Engineer: The target is a bacterial pyrimidine-nucleoside phosphorylase, possibly just one domain of it: MNTTELIRKKRNNEALTKEEILYLVNNFTKSKIPDYQFSAFLMSVYFNGMNKEETSALTEAMLYSGKVLNLNSIQGVKIYK

The starting binder is an antibody Fv: VH: QVQLQESGPGLVAPSQSLSITCTVSGFSLTSYNVNWVRQPPGKGLEWLGMIWKDGNTAYNSALKSRLSISKDNSKSQVFLKMNSLHTDDTARYYCARDINRNLDYWGQGTTLTVSS VL: DIVLTQSPASLSASVGETVTITCRASGNADLYVAWYQQKQGKSPQLLVYYASMLEDGVPSRFSGSGSGTQYSLKINSLQPDDFGSYYCQHVSLYSATFGGGTKLEIK

Predicted starting complex, target first:
């Protein structure tokens, strides 16, 4: 599983599985994904959206990790601290 | 190199209190959560509790009244305190780094014996 | 809190065999299941996280699977270094629980 390929997958409007989203958040927490790459992922989400399963998975992972993302510059996405 | 190392008193009498220190290196306590886990001799693993990077805590409900977890981010130390010790608290005590629900690095553990 | 029931509690196998260890949750664990290996006298080590993700450096003969209340760890082609104890763990937002463990012994 490759973070660059998953980001490209979402850019191409393909749905990610729960496991794929958890993998991305895990690697971001470990600082294995540069901030600019994770920002590109969030922009892909902004333009292409997420289904209910993707939204739930991302929210759960971010809540537990305690990683706070400032999404005020990216419309339409709300993330708990 | 990520490392965790537990240090504690080794031998304590019943009804006394325990204080164990987990000293970490290779990562910041402001970036990762830390869990405490114990293992009685010849038995399985028992989760005791955790402290989040922001300082919030959670505890095993069966032990909550006797446990306290705190930390000092600047000293890279996490503290486990347990009151009213019983002989059943004899175990090896581990701290472990928590990355998104998963304990990816563990200390070697420190043994506590509770004996009259 | 979710209770995890591991089976079997102990297992004897020969080098080269394939074994499966199971972990049954009392409620939906929602893929938040990890597997740990503990060799005699050593600290636990993470093998599998999120039910099926292999931790870096873990040999590919280990695999995890499952969903809902049923999870398993499969070890293909057992090596001498694989003998020891195995634990599943479930983690909720506010608590964690280990299974009772499975001791894997050489036959």
């Amino acid at each position: 599983m490759n973070t660059t390929e998953l980001i490209r997958k979402k850019r191409n409007n393909e749905a990610l599985t729960k496991e794929e989203i958890l993998y991305l958040v895990n690697n971001f927490t470990k600082s294995k994904i540069p901030d600019y790459q994770f920002s590109a992922f969030l922009m892909s989400v902004y333009f292409n959206g997420m289904n209910k399963e993707e939204t739930s998975a991302l929210t759960e992972a971010m809540l537990y990790s305690g990683k706070v993302l400032n999404l005020n510059s990216i419309q339409g996405v709300k993330i708990y601290k | 190199q990520v490392q965790l190392q537990e240090s504690g008193p080794g031998l304590v009498a019943p009804s006394q209190s325990l204080s164990i220190t987990c000293t970490v290196s290779g990562f910041s306590l402001t970036s990762y959560n830390v869990n405490w886990v114990r293992q009685p001799p010849g038995k399985g693993l028992e989760w005791l509790g955790m402290i989040w990077k922001d300082g919030n805590t959670a505890y095993n409900s069966a032990l909550k009244s006797r446990l306290s977890i705190s930390k000092d981010n600047s000293k890279s130390q996490v503290f486990l305190k347990m009151n009213s010790l019983h002989t059943d608290d004899t175990a090896r005590y581990y701290c472990a780094r928590d990355i998104n629900r998963n304990l990816d690095y563990w200390g070697q553990g420190t043994t506590l014996t509770v004996s009259s | 809190d979710i209770v995890l029931t591991q089976s079997p509690a102990s297992l004897s196998a020969s080098v080269g065999e394939t074994v499966t260890i199971t972990c049954r949750a009392s409620g939906n664990a929602d893929l938040y299941v990890a597997w740990y290996q503990q060799k005699q006298g050593k600290s636990p080590q993470l093998l599998v996280y999120y039910a099926s993700m292999l931790e870096d450096g873990v040999p590919s003969r280990f695999s995890g699977s499952g969903s809902g209340t049923q999870y398993s760890l499969k070890i293909n082609s057992l090596q001498p270094d694989d003998f020891g104890s195995y634990y599943c763990q479930h983690v909720s937002l506010y608590s964690a629980t280990f299974g009772g463990g499975t001791k894997l012994e050489i036959k």

Where do they meet?

Analyst: Mainly on two helical stretches of the target, Lys18 to Lys30 and Glu60 to Ser65, and the loops that follow them. Target residues have no prefix, binder residues carry H: or L:, and numbering is sequential along each chain. Both antibody chains gather around Tyr64, while the light chain also covers Lys18, Glu19 and Leu22. Every structure and verdict here is a prediction from a modeled interface, not a measurement.

Engineer: Each round builds on the best design so far, the template. What does H:Lys53→Gln/H:Asp98→Glu do?

Analyst: It ranks about level, so the template stands. H:Lys53 hydrogen-bonds to the Ser65 backbone, and H:Asp98 to Tyr64. Neither replacement can be placed reliably, so the contacts don't explain the tie.

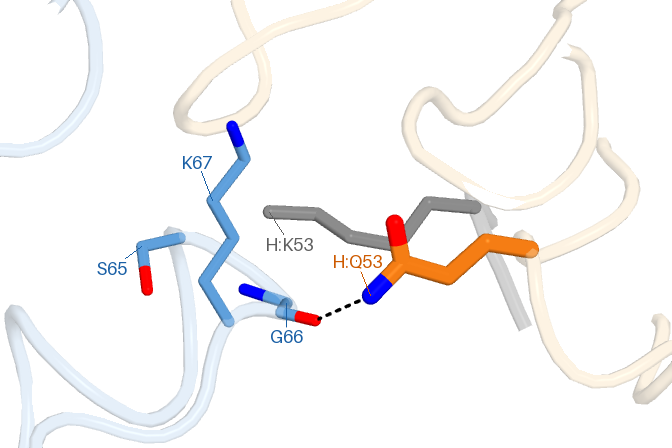
H:Lys53→Gln beside Ser65, Gly66 and Lys67, with the old side chain gray, the new one orange and target residues blue. These views use one predicted model apiece and draw its polar contacts as dashes; the text goes by what most predictions agree on, which may be fewer bonds.

Engineer: And L:Met53→Phe, in CDR-L2?

Analyst: It outperforms the template in silico and is kept. Methionine touches Met1 and Glu19, whereas phenylalanine lies against Glu19, Leu22 and Tyr23. A broad, rigid ring probably suits the nonpolar surface there.

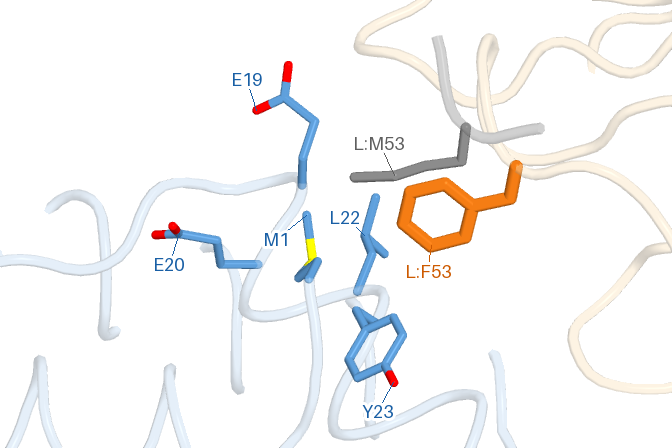
L:Met53→Phe with Met1, Glu19, Leu22 and Tyr23.

Engineer: What about the framework swap L:Tyr49→Leu?

Analyst: The predicted effect is neutral, and it isn't adopted. Tyrosine hydrogen-bonds to Asn26, while leucine only grazes Asn26 and Lys30. That bond appears dispensable.

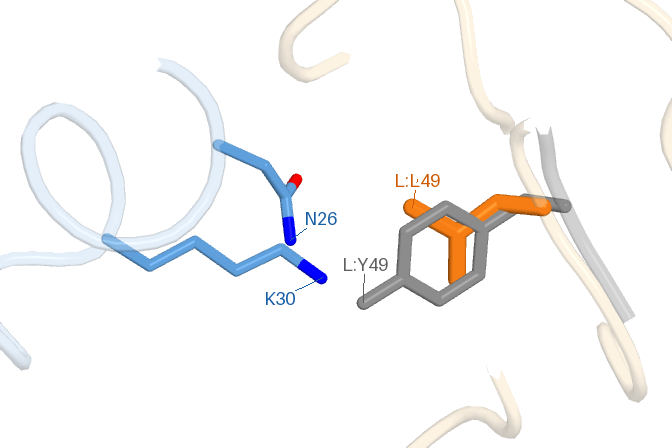
L:Tyr49→Leu near Asn26 and Lys30.

Engineer: How does L:Tyr32→Ala fare, in CDR-L1?

Analyst: It ranks far lower. The tyrosine touches Lys18, Leu22, Glu60 and Tyr64, and hydrogen-bonds to Glu60. Alanine's placement is uncertain, but a methyl group presumably cannot bridge the two helices as that ring does.

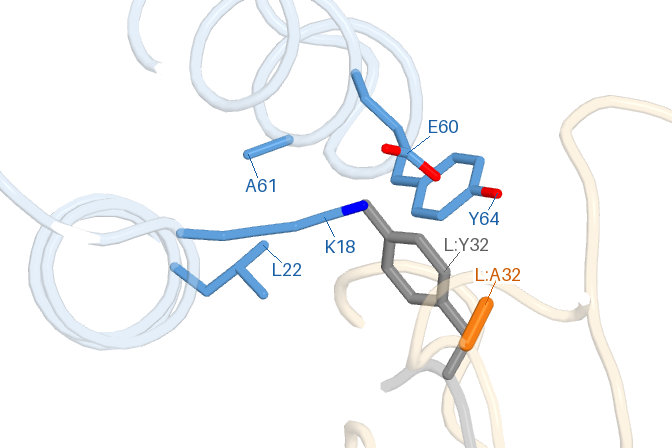
L:Tyr32→Ala among Lys18, Leu22, Glu60 and Tyr64.

Engineer: What happens with L:Leu31→Gln/L:Leu93→Phe?

Analyst: The pair underperforms heavily in silico. L:Leu31 rests on Lys18, and L:Leu93, in CDR-L3, on Leu63 and Tyr64. Neither new residue has a dependable modeled position. Added polarity at the first site or bulk at the second could be responsible.

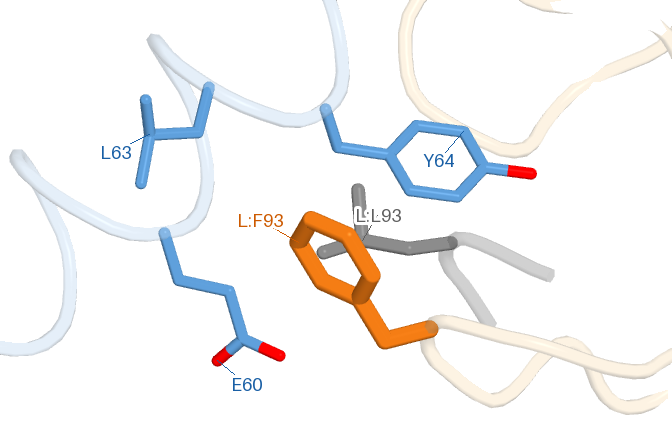
L:Leu93→Phe beside Glu60, Leu63 and Tyr64.

Engineer: And L:Leu31→Ala/L:Tyr49→Thr?

Analyst: The ranking hardly moves, and the template stays. Both positions lose steady contact with the target. L:Tyr32 also leaves Lys18, and L:Tyr50 trades Asn26 for Glu19. Neither original side chain seems essential, though that new contact may compensate.

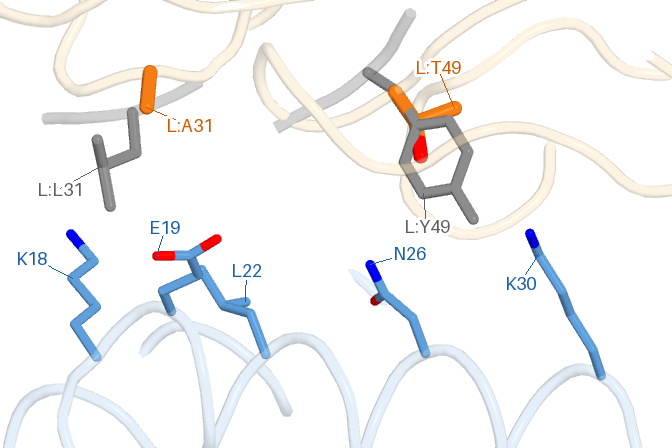
L:Leu31→Ala/L:Tyr49→Thr with Lys18, Glu19 and Asn26.

Engineer: What does H:Ile99→Leu do in CDR-H3?

Analyst: Its predicted effect is negative. Both isomers sit against Thr29 and Lys30, so the contacts don't explain the drop. Isoleucine's branching near the backbone may suit the loop better.

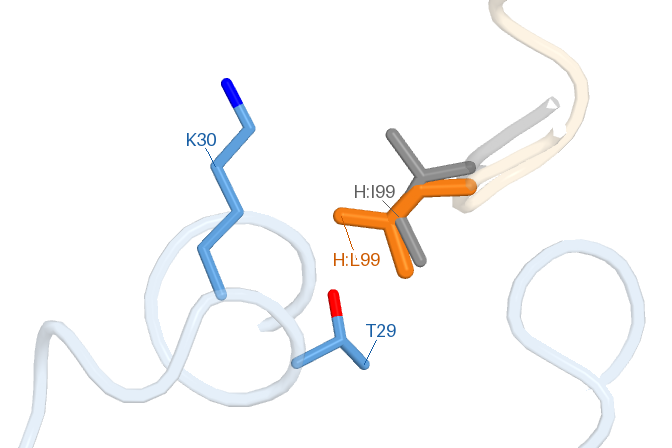
H:Ile99→Leu next to Thr29 and Lys30.

Engineer: How about H:Ser31→Glu/L:Tyr49→Val?

Analyst: This ranks higher and becomes the template. Neither serine nor glutamate holds a steady target contact from that CDR-H1 position. Valine gives up the hydrogen bond to Asn26 and merely brushes it and Lys30, while H:Ile99 loses Thr29. Nothing there accounts for the gain, and neither swap can take sole credit.

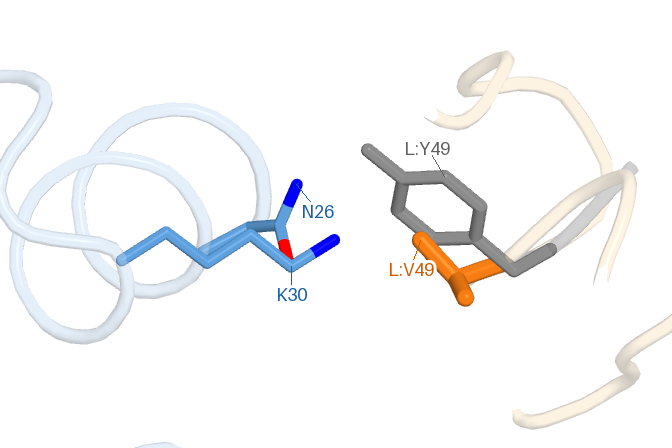
L:Tyr49→Val near Asn26 and Lys30.

Engineer: What comes of L:Leu31→Gln/L:Ser92→Gly?

Analyst: It ranks worse. In this template L:Leu31 covers Lys18, Glu19 and Leu22. Glutamine only skims Lys18 and Leu22, and L:Asp30 stops resting against Lys18. In CDR-L3, serine and glycine alike scarcely reach Tyr64, though glycine may loosen the loop. Glutamine now features in two losing pairs, but never alone.

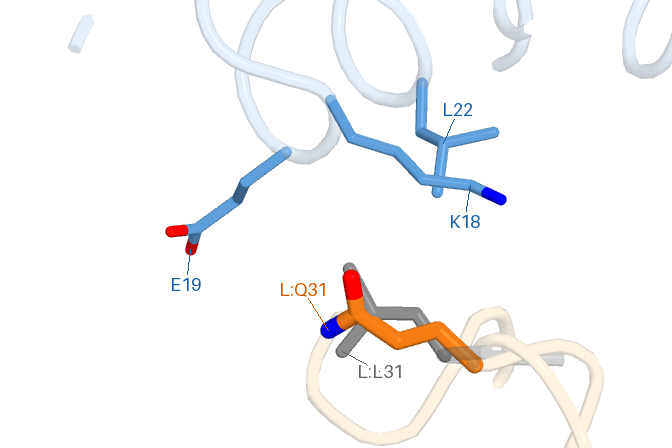
L:Leu31→Gln with Lys18, Glu19 and Leu22.

Engineer: And H:Asn100→Arg/L:Phe53→Leu?

Analyst: The predicted effect is strongly negative. H:Asn100 hydrogen-bonds to Thr29 and fits against Ser65, while L:Phe53 covers Glu19, Leu22 and Tyr23. Where the replacements settle is unclear. Arginine may be too long and leucine too small, but this round can't separate them.

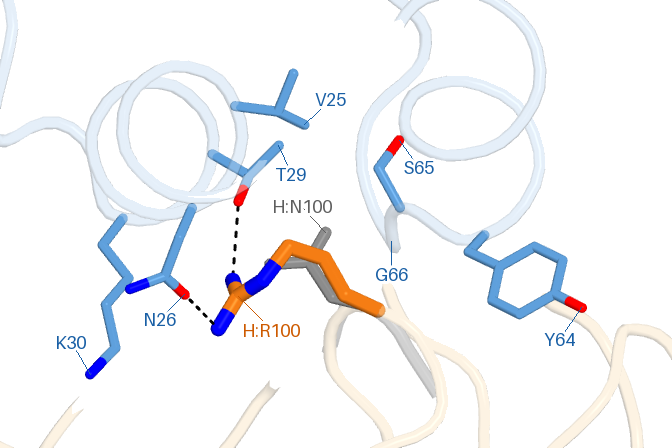
H:Asn100→Arg among Asn26, Thr29, Tyr64 and Ser65.

Engineer: What about H:Asp104→Glu, in CDR-H3?

Analyst: It roughly ties with the template and isn't carried forward. Neither acid touches the target consistently, so a longer side chain with the same charge plausibly matters little.

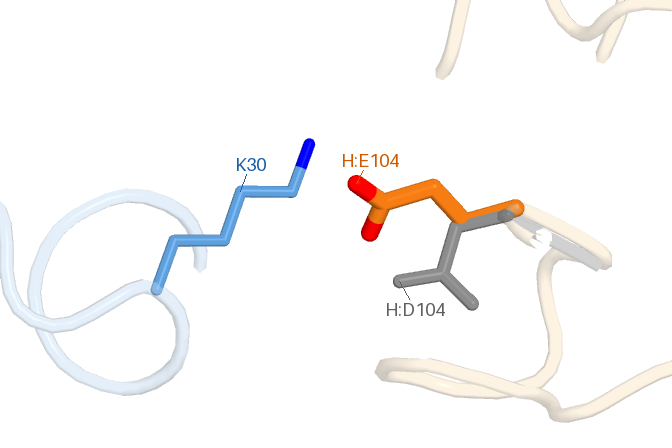
H:Asp104→Glu shown with Lys30.

Engineer: How does H:Trp52→Asp/H:Lys53→Trp do, in CDR-H2?

Analyst: It ranks better, and both swaps join the template. H:Asp52 gives up the old tryptophan's contact with Tyr64. H:Trp53 lies on Gly66 and Lys67, without lysine's hydrogen bond to the Gly66 backbone. Elsewhere, H:Ile99 regains Thr29, and the L:Leu93 backbone gains a hydrogen bond to Tyr64. A flat ring may suit the exposed backbone at a glycine, but the gain belongs to the pair.

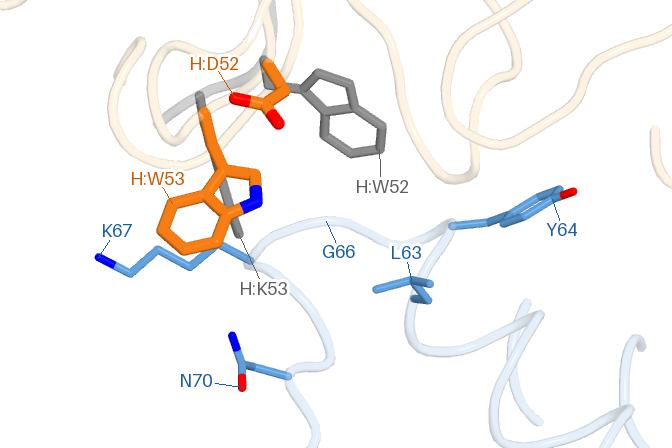
H:Trp52→Asp/H:Lys53→Trp with Tyr64, Gly66 and Lys67.

Engineer: What does H:Asn100→Ser do?

Analyst: In silico, it underperforms. Asparagine's hydrogen bond to Thr29 disappears, and serine makes only glancing contact with Thr29, Tyr64 and Ser65. It is probably too short to span the gap between the helices.

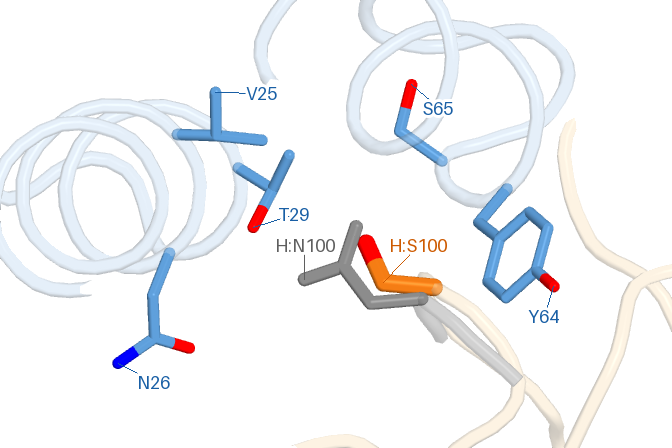
H:Asn100→Ser among Thr29, Tyr64 and Ser65.

Engineer: And L:Leu93→Ser?

Analyst: That ranks lower. Serine still touches Tyr64, but the Leu63 contact and the backbone hydrogen bond to Tyr64 are gone. Leucine's nonpolar bulk may hold the loop where that bond can form.

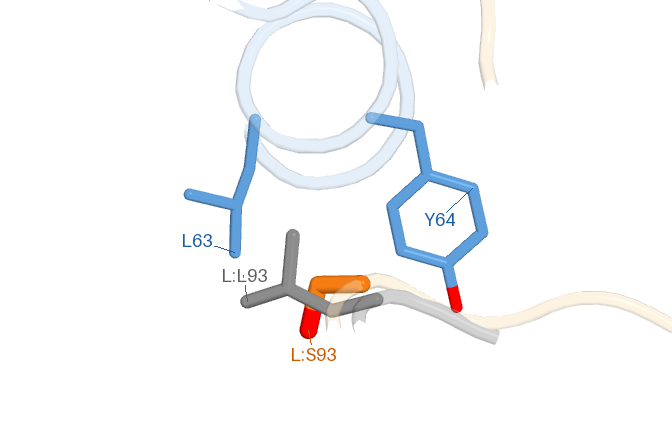
L:Leu93→Ser beside Leu63 and Tyr64.

Engineer: What happens with L:Phe53→Tyr?

Analyst: The predicted effect is negative. Tyrosine keeps Tyr23 and hydrogen-bonds to the Glu19 backbone, but loses phenylalanine's packing against Glu19 and Leu22. The L:Leu93 backbone bond to Tyr64 also goes. Accommodating the hydroxyl may shift the ring, costing more than the new bond returns.

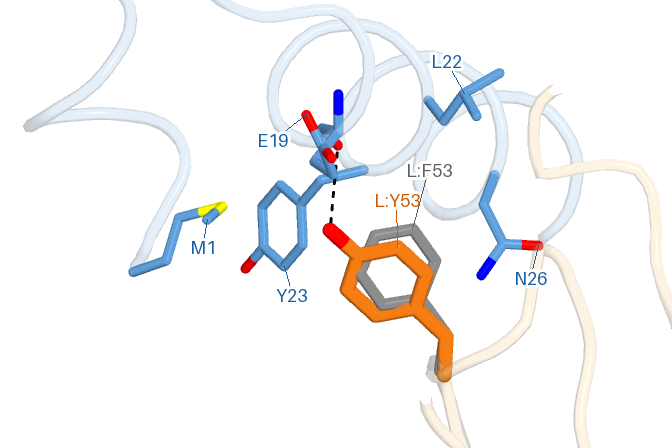
L:Phe53→Tyr with Glu19, Leu22 and Tyr23.

Engineer: How about H:Arg101→Thr/L:Tyr32→Phe?

Analyst: It ranks far worse. Threonine touches Tyr64 from CDR-H3, as arginine does. Phenylalanine keeps the ring's contacts but cannot hydrogen-bond to Glu60, and a new bond from the L:Asp30 backbone to Lys18 doesn't make up the difference. The missing hydroxyl is a plausible cause, though losing arginine may matter too.

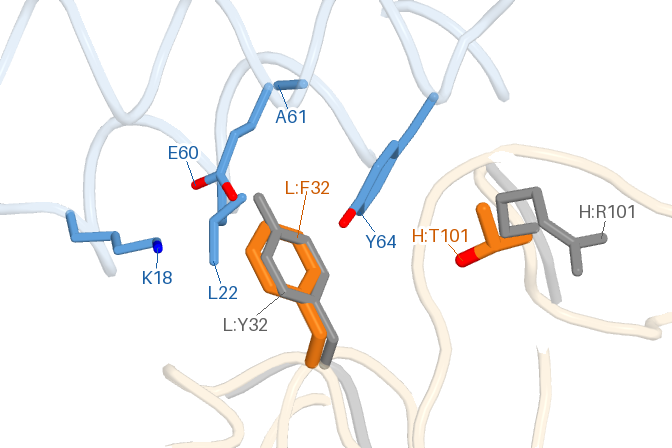
H:Arg101→Thr/L:Tyr32→Phe among Lys18, Leu22, Glu60 and Tyr64.

Engineer: Which design comes out on top?

Analyst: The one carrying H:Ser31→Glu/H:Trp52→Asp/H:Lys53→Trp/L:Tyr49→Val/L:Met53→Phe. It ranks far higher than the start, with moderate confidence in its predicted interface. Its sequence is: VH: QVQLQESGPGLVAPSQSLSITCTVSGFSLTEYNVNWVRQPPGKGLEWLGMIDWDGNTAYNSALKSRLSISKDNSKSQVFLKMNSLHTDDTARYYCARDINRNLDYWGQGTTLTVSS VL: DIVLTQSPASLSASVGETVTITCRASGNADLYVAWYQQKQGKSPQLLVVYASFLEDGVPSRFSGSGSGTQYSLKINSLQPDDFGSYYCQHVSLYSATFGGGTKLEIK

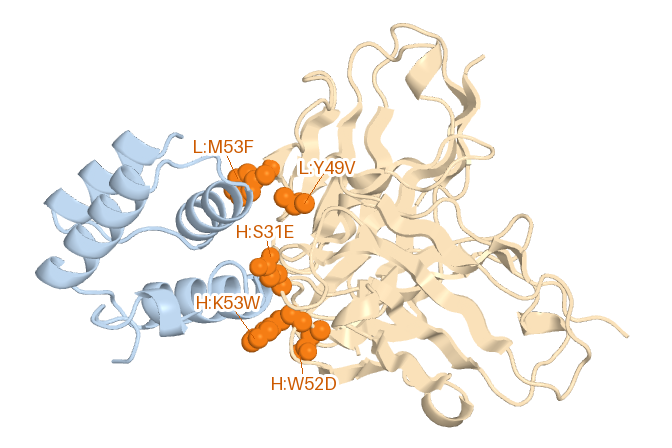
The whole final complex, with the target pale blue, the binder pale orange and side chains that differ from the start as orange spheres.

Engineer: So what does this target want from a binder?

Analyst: The predictions favor nonpolar coverage of both helices, with a few well-placed hydrogen bonds. Single swaps support L:Tyr32 bridging the helices at Leu22, Glu60 and Tyr64, the plain ring of L:Phe53 over Leu22 and Tyr23, and hydrophobic L:Leu93 against Leu63 and Tyr64. At Thr29, they favor branched H:Ile99 and the amide of H:Asn100. H:Trp53 over Gly66 and Lys67 is supported only together with H:Asp52, and L:Val49 only with H:Glu31.

The framework position of L:Val49 tolerates several side chains. The predictions argue against shrinking L:Tyr32, putting serine in place of H:Asn100 or L:Leu93, exchanging H:Ile99 for leucine, or adding a hydroxyl to L:Phe53. Paired rounds also suggest caution with glutamine at L:Leu31, arginine at H:Asn100, and losing the hydrogen bond to Glu60.